A binder to this site has to cover a helical surface rich in methionine, flexible and greasy, while also accommodating the lysine and glutamate side chains that interrupt it. The surface belongs to the B12-binding N-terminal domain of monomethylamine corrinoid protein 1 from Methanosarcina mazei, and the binder is an antibody Fv. Every structure and every effect on binding described here is inferred by computation, and none has been measured.

Target sequence: MANQEIFDKLTNAIVTQDIAGCAKLTQEALDAGISPLDIITKGLSPGMKIIGDKFEAAEIFLPQIMMSGKAMSSAMEILTPELEKTKVEGE

Starting Fv: VH: QVQLVQSGAEVKKPGASVKVSCKAFGYIFEFFFMHWVRQAPGQGLEWVGWIYPYFGVTNYAQKFQGRVTMTRDTSISTAYMELSRLRSDDTAVYYCARLGMYGQKNSIWGQGTMVTVSS VL: DIQMTQSPSSVSASVGDRVTIACRASESVSNELNWYQQRPGKAPQLLIYAGSKLQSGVPSRFSGSGSGTDFTLTINSLQPEDFATYYCQQSYELPITFGGGTKLEIK

Backbone model:
Amino acid sequence: MANQEIFDKLTNAIVTQDIAGCAKLTQEALDAGISPLDIITKGLSPGMKIIGDKFEAAEIFLPQIMMSGKAMSSAMEILTPELEKTKVEGE
Amino acid sequence: QVQLVQSGAEVKKPGASVKVSCKAFGYIFEFFFMHWVRQAPGQGLEWVGWIYPYFGVTNYAQKFQGRVTMTRDTSISTAYMELSRLRSDDTAVYYCARLGMYGQKNSIWGQGTMVTVSS
Amino acid sequence: DIQMTQSPSSVSASVGDRVTIACRASESVSNELNWYQQRPGKAPQLLIYAGSKLQSGVPSRFSGSGSGTDFTLTINSLQPEDFATYYCQQSYELPITFGGGTKLEIK
């Protein structure tokens, strides 16, 4: 499905520490009507798990963790206001 | 609304430890760096360190290595900073902050926790 | 560590004046430079991020410029509420460092 392609790109942006690309893909996913929760749970968080596993395995170190964290944070800046909107709608 | 709420003021003697808490509201706590910054009375801002709550990974300013520990409990969206072997020059307001890095809007600071160390 | 040097350390100015505050980094921080305003007894508040980008809700009389090592915060048409201390901060590399601050006093 087209959404899976977007999720895979989001995951890859986290894993490759593409901060600007991660923010851009996050906005594109929102514009495509994908929920903020799905963007997080199906796209971004799987990338964070991959990075965490690599860190535990000593395959990457603090600089890579920091950069993936920055990528996640940049996406979350876009998503946080949208999550507040969905809480209001959920009433 | 997004906000950070810190624990109350502390008065300590030299050699003691202090643990300051910072509870986050209105955002997904684990996916943003949490910074700790202190300010001695009448002085400027001094970075103490950060924690990335999702990973629990920390980085501390060299001045504080060996004396500071930053932790978190993601289940209650709370970050902690513990500073040990306190000295009088540790007297400061301690802030937790989600800093405006990465071209992002809405830098968020806690209200500050005054820690007074007096002999 | 990247040292951040602010000048002046204090300035007195009148309402309506234009005030310029400088921040110099000891080595390039690209555009990863933020400006904060701190009113007495309050936590700092972000004014400018990424060297020149205005934070949401900040009046347009505030502007930031520069890149690399030399940055400037400008306040056009100073208002009474601008009485505060201003800090620059680099986020280019760890440790995060702040300038020493500039206290702006309104005549």

Binder residues carry H: for the heavy chain or L: for the light chain, and residues without a prefix are the target's. Numbering runs sequentially along each chain and follows no antibody scheme.

In the starting design, CDR-H1 lies against Met72 and Met76, CDR-H2 covers the region around Met48 and Ile65, and H:Arg98 of CDR-H3 forms a salt bridge with Glu77. The light chain reaches Met66. Each mutant is made from, and compared with, the reference, meaning the best design up to that point.

H:Ile28Leu, in CDR-H1, makes the Fv far less likely to bind, by the model. The isoleucine rests against Met76 and Leu83, whereas the mutant cannot be placed on the target with confidence. Leucine has the same size and a similar greasiness but branches one carbon further out, which suggests that shape matters here. Isoleucine stays.

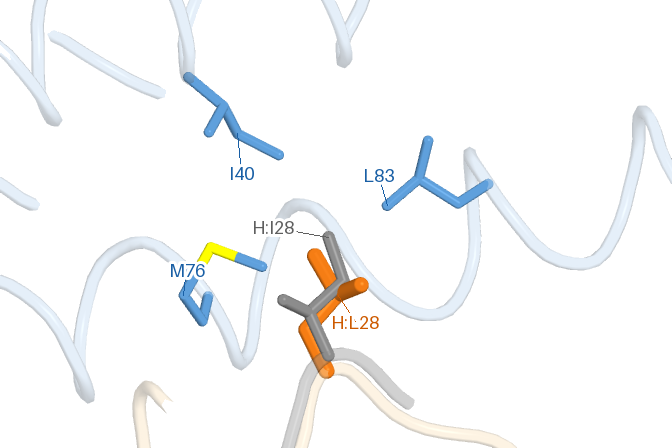
H:Ile28Leu beside Ile40, Met76 and Leu83, with the old side chain in gray, the new one in orange and target residues in blue. The close-ups each come from a single predicted structure, whose polar contacts are dashed; the discussion ignores those that don't recur across predictions.

With H:Phe31Leu, in the same loop, the model rates binding as much less likely. The phenylalanine ring lies on Met72 and Met76 while its backbone hydrogen-bonds to Ser73, and the leucine mutant has no dependable bound structure. Methionine pairs well with aromatic faces, and a smaller aliphatic group probably cannot stand in for one. The swap is dropped.

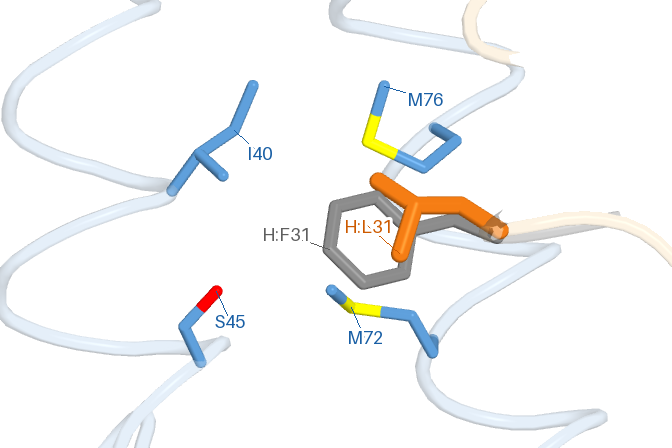
H:Phe31Leu with target Ile40, Ser45, Met72 and Met76.

The CDR-H2 mutant H:Phe55Ser is far less likely to bind, according to the model, and is set aside. The original ring sits among Met48, Ile51, Gly52 and Ile65, where the glycine's lack of a side chain leaves room on the helix. Small, polar serine would presumably leave this patch uncovered, although the mutant's placement is too uncertain to show it.

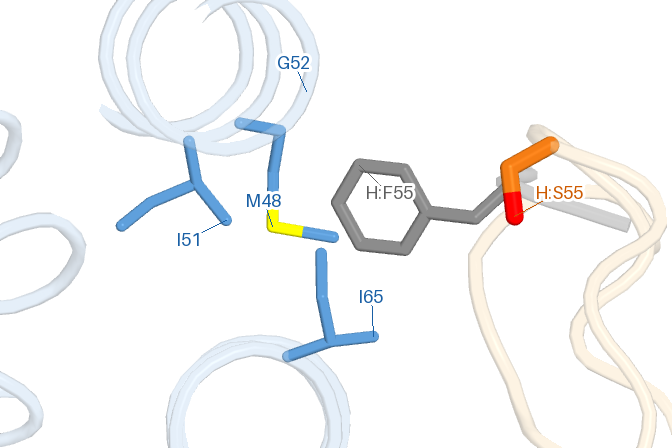
H:Phe55Ser laid onto the reference's pose, among target Met48, Ile51, Gly52 and Ile65.

Reversing a charge in CDR-H3 with H:Lys105Asp lowers the modelled likelihood of binding. The lysine only grazes Glu77, and no reliable complex emerges for the aspartate. Since so little direct contact is at stake, repulsion between the new carboxylate and Glu77 is a plausible cause. The reference keeps its lysine.

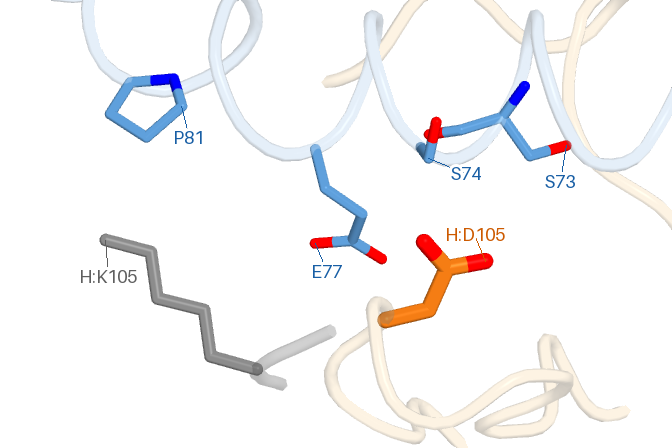
H:Lys105Asp laid onto the reference's pose, near target Ser73, Ser74, Glu77 and Pro81.

H:Tyr54His, in CDR-H2, is less likely to bind, by the model, so tyrosine is retained. Both rings lean on Met48, and the contacts therefore do not explain the difference. The smaller, more polar imidazole may simply be a poorer partner for methionine.

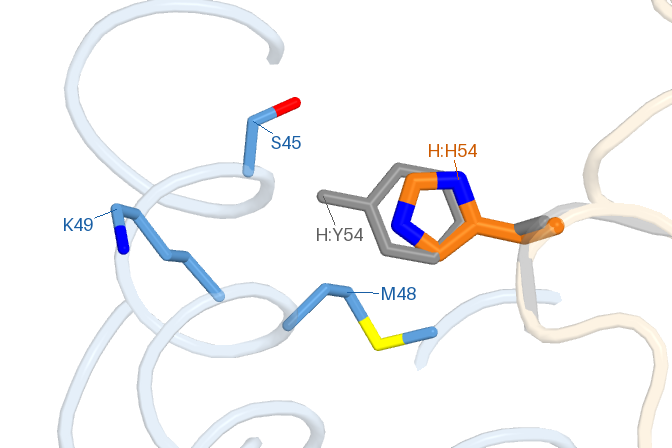
H:Tyr54His next to target Ser45, Met48 and Lys49.

Adding a hydroxyl in CDR-H1 through H:Phe32Tyr leaves the design much less likely to bind in the model. Phenylalanine fits against Met76 and Glu77, but with tyrosine the Fv's position becomes uncertain. The hydroxyl may crowd the helix or be stripped of water without finding a good partner. The swap is not kept.

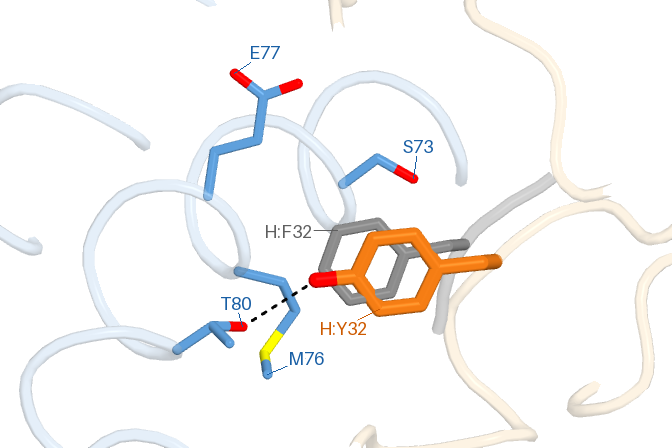
H:Phe32Tyr facing target Ser73, Met76, Glu77 and Thr80.

H:Asn106Thr, in CDR-H3, is more likely to bind, by the model. The asparagine has no consistent contact with the target, and the threonine just brushes Glu77. Elsewhere, H:Tyr52 gains a hydrogen bond to the backbone of Gly69. The benefit may thus be indirect, with the branched threonine adjusting the loop and the way the Fv seats. This mutant becomes the reference.

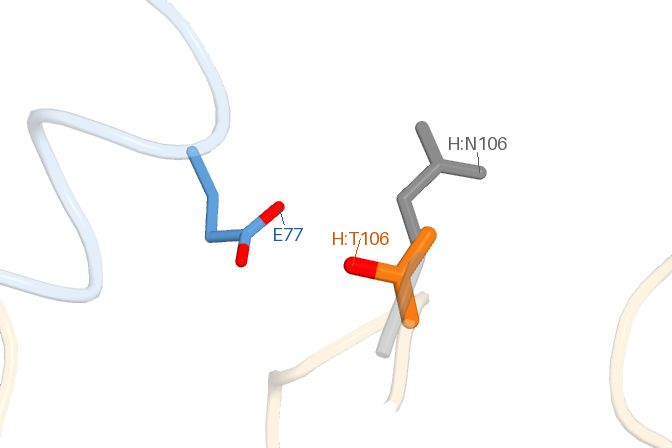
H:Asn106Thr with target Glu77.

On that background, the model finds H:Phe32Lys far less likely to bind. The CDR-H1 ring now contacts Ser73 as well as Met76 and Glu77, while the lysine mutant yields no trustworthy pose. Any attraction to Glu77 seems insufficient to replace that packing. Together with the tyrosine result, this points to a need for a wholly nonpolar ring, and phenylalanine stays.

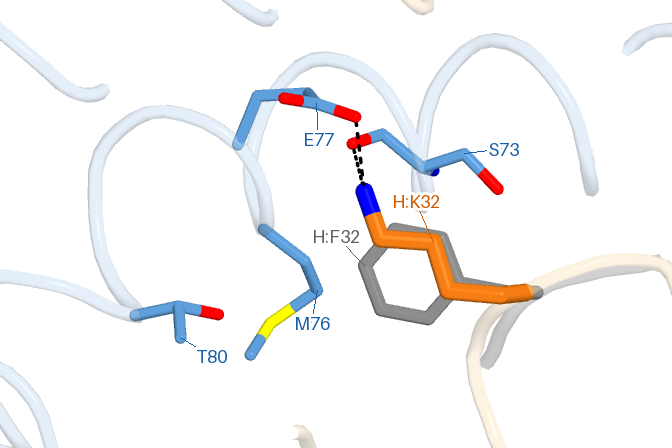
H:Phe32Lys alongside target Ser73, Met76, Glu77 and Thr80.

H:Phe31Leu, now combined with H:Thr106, again makes predicted binding far less likely and is discarded. The reference still has the ring on Met72 and Met76 and the backbone bond to Ser73, and the mutant again lacks a credible placement. Leucine could in principle make the same backbone bond, so the missing ring is the likelier cause.

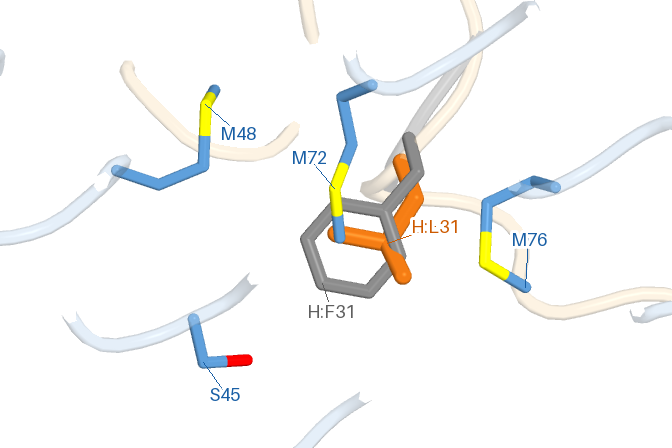
H:Phe31Leu amid target Ser45, Met48, Met72 and Met76.

For H:Phe55Val, the computed likelihood of binding falls steeply. The CDR-H2 phenylalanine covers Met48, Ile51, Gly52 and Ile65, and no firm contacts can be assigned to the valine. Because both valine and serine fare badly, being nonpolar appears not to be enough, and the patch probably needs the reach and breadth of the ring. The reference is unchanged.

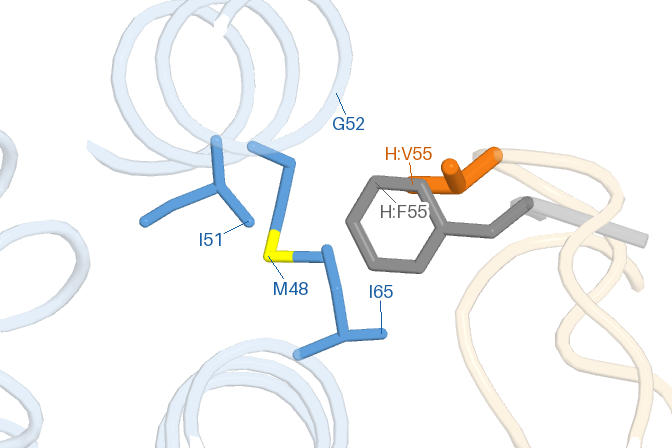
H:Phe55Val with target Met48, Ile51, Gly52 and Ile65.

The swap H:Ile28Thr gives a mutant that is much less likely to bind, by the model. In this reference the CDR-H1 isoleucine touches Met76, and with threonine the bound arrangement is unresolved. Threonine keeps the branching but adds polarity, while leucine keeps the greasiness but moves the branch. The position seems to need both properties, and isoleucine is retained.

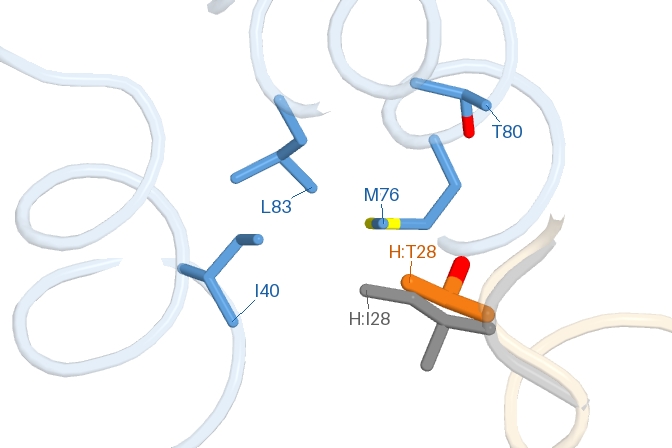
H:Ile28Thr near target Ile40, Met76, Thr80 and Leu83.

The CDR-H3 swap H:Met101Gln makes the Fv far more likely to bind, by the model. Methionine presses against Lys70, whereas glutamine makes only glancing contact with it, and H:Phe33 also loses its contact with Gly69. These thinner contacts do not account for the gain. One possibility is that a polar amide suits the surroundings of a charged lysine better than a thioether does. H:Gln101 joins H:Thr106 in the reference.

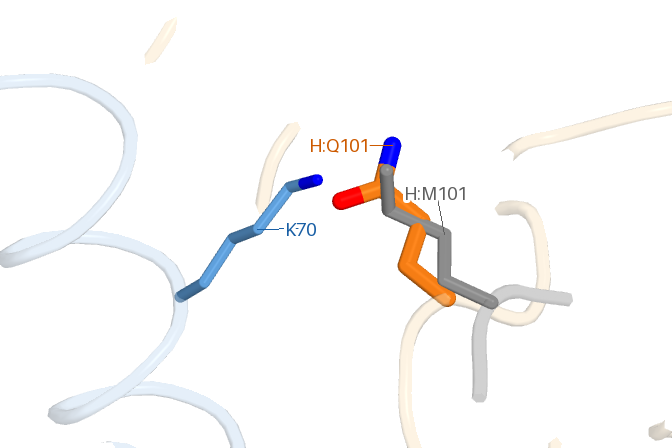
H:Met101Gln beside target Lys70.

One position earlier, H:Gly100Pro leaves the design about as likely to bind as before in the model. Neither residue engages the target consistently. Proline restricts the backbone much more than glycine, so the loop apparently has little need of flexibility at this point. With nothing gained, glycine remains.

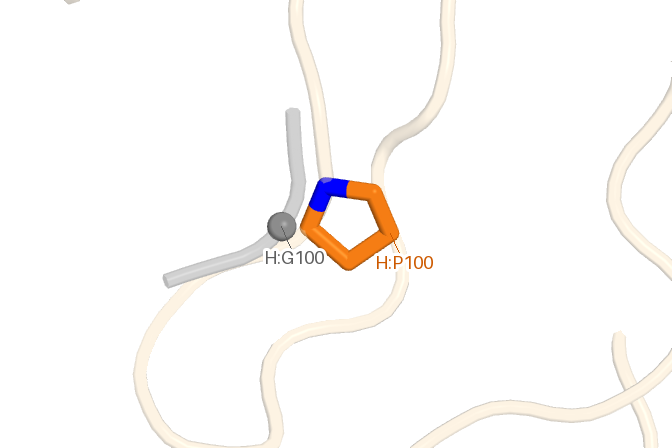
H:Gly100Pro, with no target residue close enough to be drawn.

H:Tyr102Pro, also in CDR-H3, is less likely to bind, the model indicates. The tyrosine, which lies on Lys70 in the starting design, meets Ile19 in the current reference, and proline holds no lasting contact. The cost could come from losing that nonpolar contact, from constraining the loop, or from both. Tyrosine is kept.

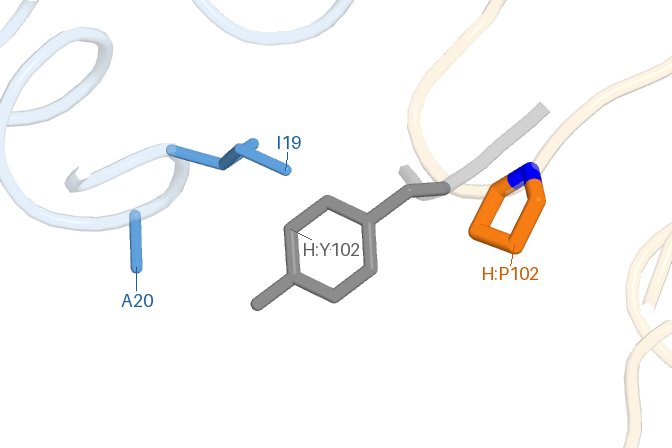
H:Tyr102Pro with target Ile19 and Ala20.

In CDR-L3, L:Leu94Asp raises the modelled likelihood of binding. Leucine sits against Met66, which the aspartate scarcely reaches. No new salt bridge or hydrogen bond appears, so the contacts leave the result unexplained. Perhaps this position is exposed enough to prefer a well-solvated side chain. The swap is carried into the reference.

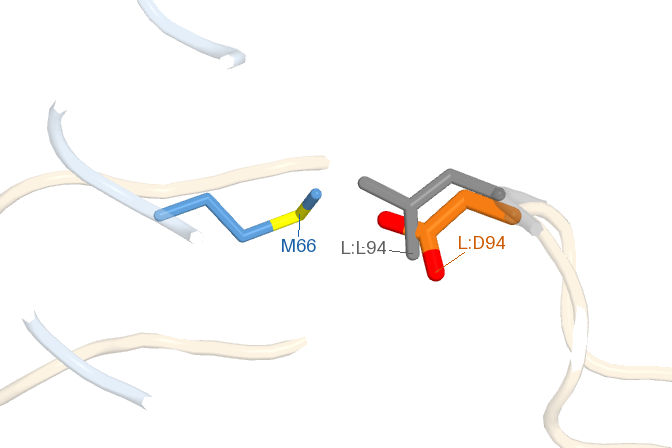
L:Leu94Asp next to target Met66.

By the model, H:Lys105Arg is neither clearly more nor clearly less likely to bind, and lysine stays. In this reference the CDR-H3 lysine has no persistent target contact, and arginine acquires none. The result is consistent with the earlier aspartate mutant, in that charge near Glu77 may matter more here than side-chain shape.

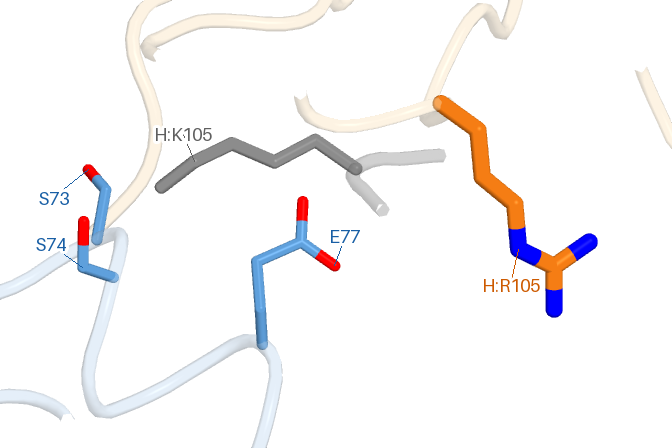
H:Lys105Arg near target Ser73, Ser74 and Glu77.

The highest-ranked design of the series carries H:Met101Gln, H:Asn106Thr and L:Leu94Asp. By the model it is far more likely to bind than the starting Fv, and its interface is predicted with confidence.

Final Fv: VH: QVQLVQSGAEVKKPGASVKVSCKAFGYIFEFFFMHWVRQAPGQGLEWVGWIYPYFGVTNYAQKFQGRVTMTRDTSISTAYMELSRLRSDDTAVYYCARLGQYGQKTSIWGQGTMVTVSS VL: DIQMTQSPSSVSASVGDRVTIACRASESVSNELNWYQQRPGKAPQLLIYAGSKLQSGVPSRFSGSGSGTDFTLTINSLQPEDFATYYCQQSYEDPITFGGGTKLEIK

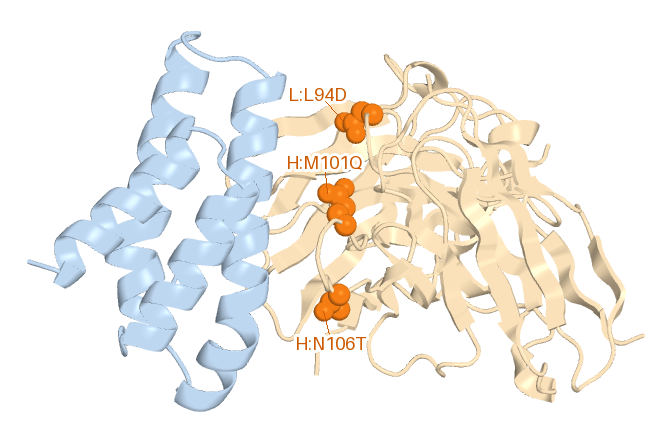
The whole final complex, with the target in pale blue, the binder in pale orange and the side chains that differ from the start as orange spheres.

The predictions favor a binder that covers this target's methionines with closely fitting side chains from CDR-H1 and CDR-H2. That means a nonpolar, beta-branched H:Ile28 on Met76, an aromatic H:Phe31 across Met48, Met72 and Met76, and an unsubstituted H:Phe32 ring against Ser73, Met76 and Glu77. It also means a large H:Phe55 ring over the patch around Gly52, and tyrosine in preference to histidine at H:54. The final interface further includes H:Phe33 and H:Trp50 on Met66, H:Val57 on Ile65 and the target's own Phe55, and H:Asn59 on Leu62, along with the hydrogen bond from H:Tyr52 to Gly69 and the salt bridge from H:Arg98 to Glu77. No mutant tests those positions.

Around that core, the predictions favor polar side chains that make little direct contact: glutamine at H:101, threonine at H:106 and aspartate at L:94. They accept either lysine or arginine at H:105 and tolerate proline at H:100. They argue against aspartate at H:105, against proline at H:102 and, most strongly, against shrinking, reshaping or adding polarity to the side chains at H:28, H:31, H:32 and H:55, even by swaps that look conservative.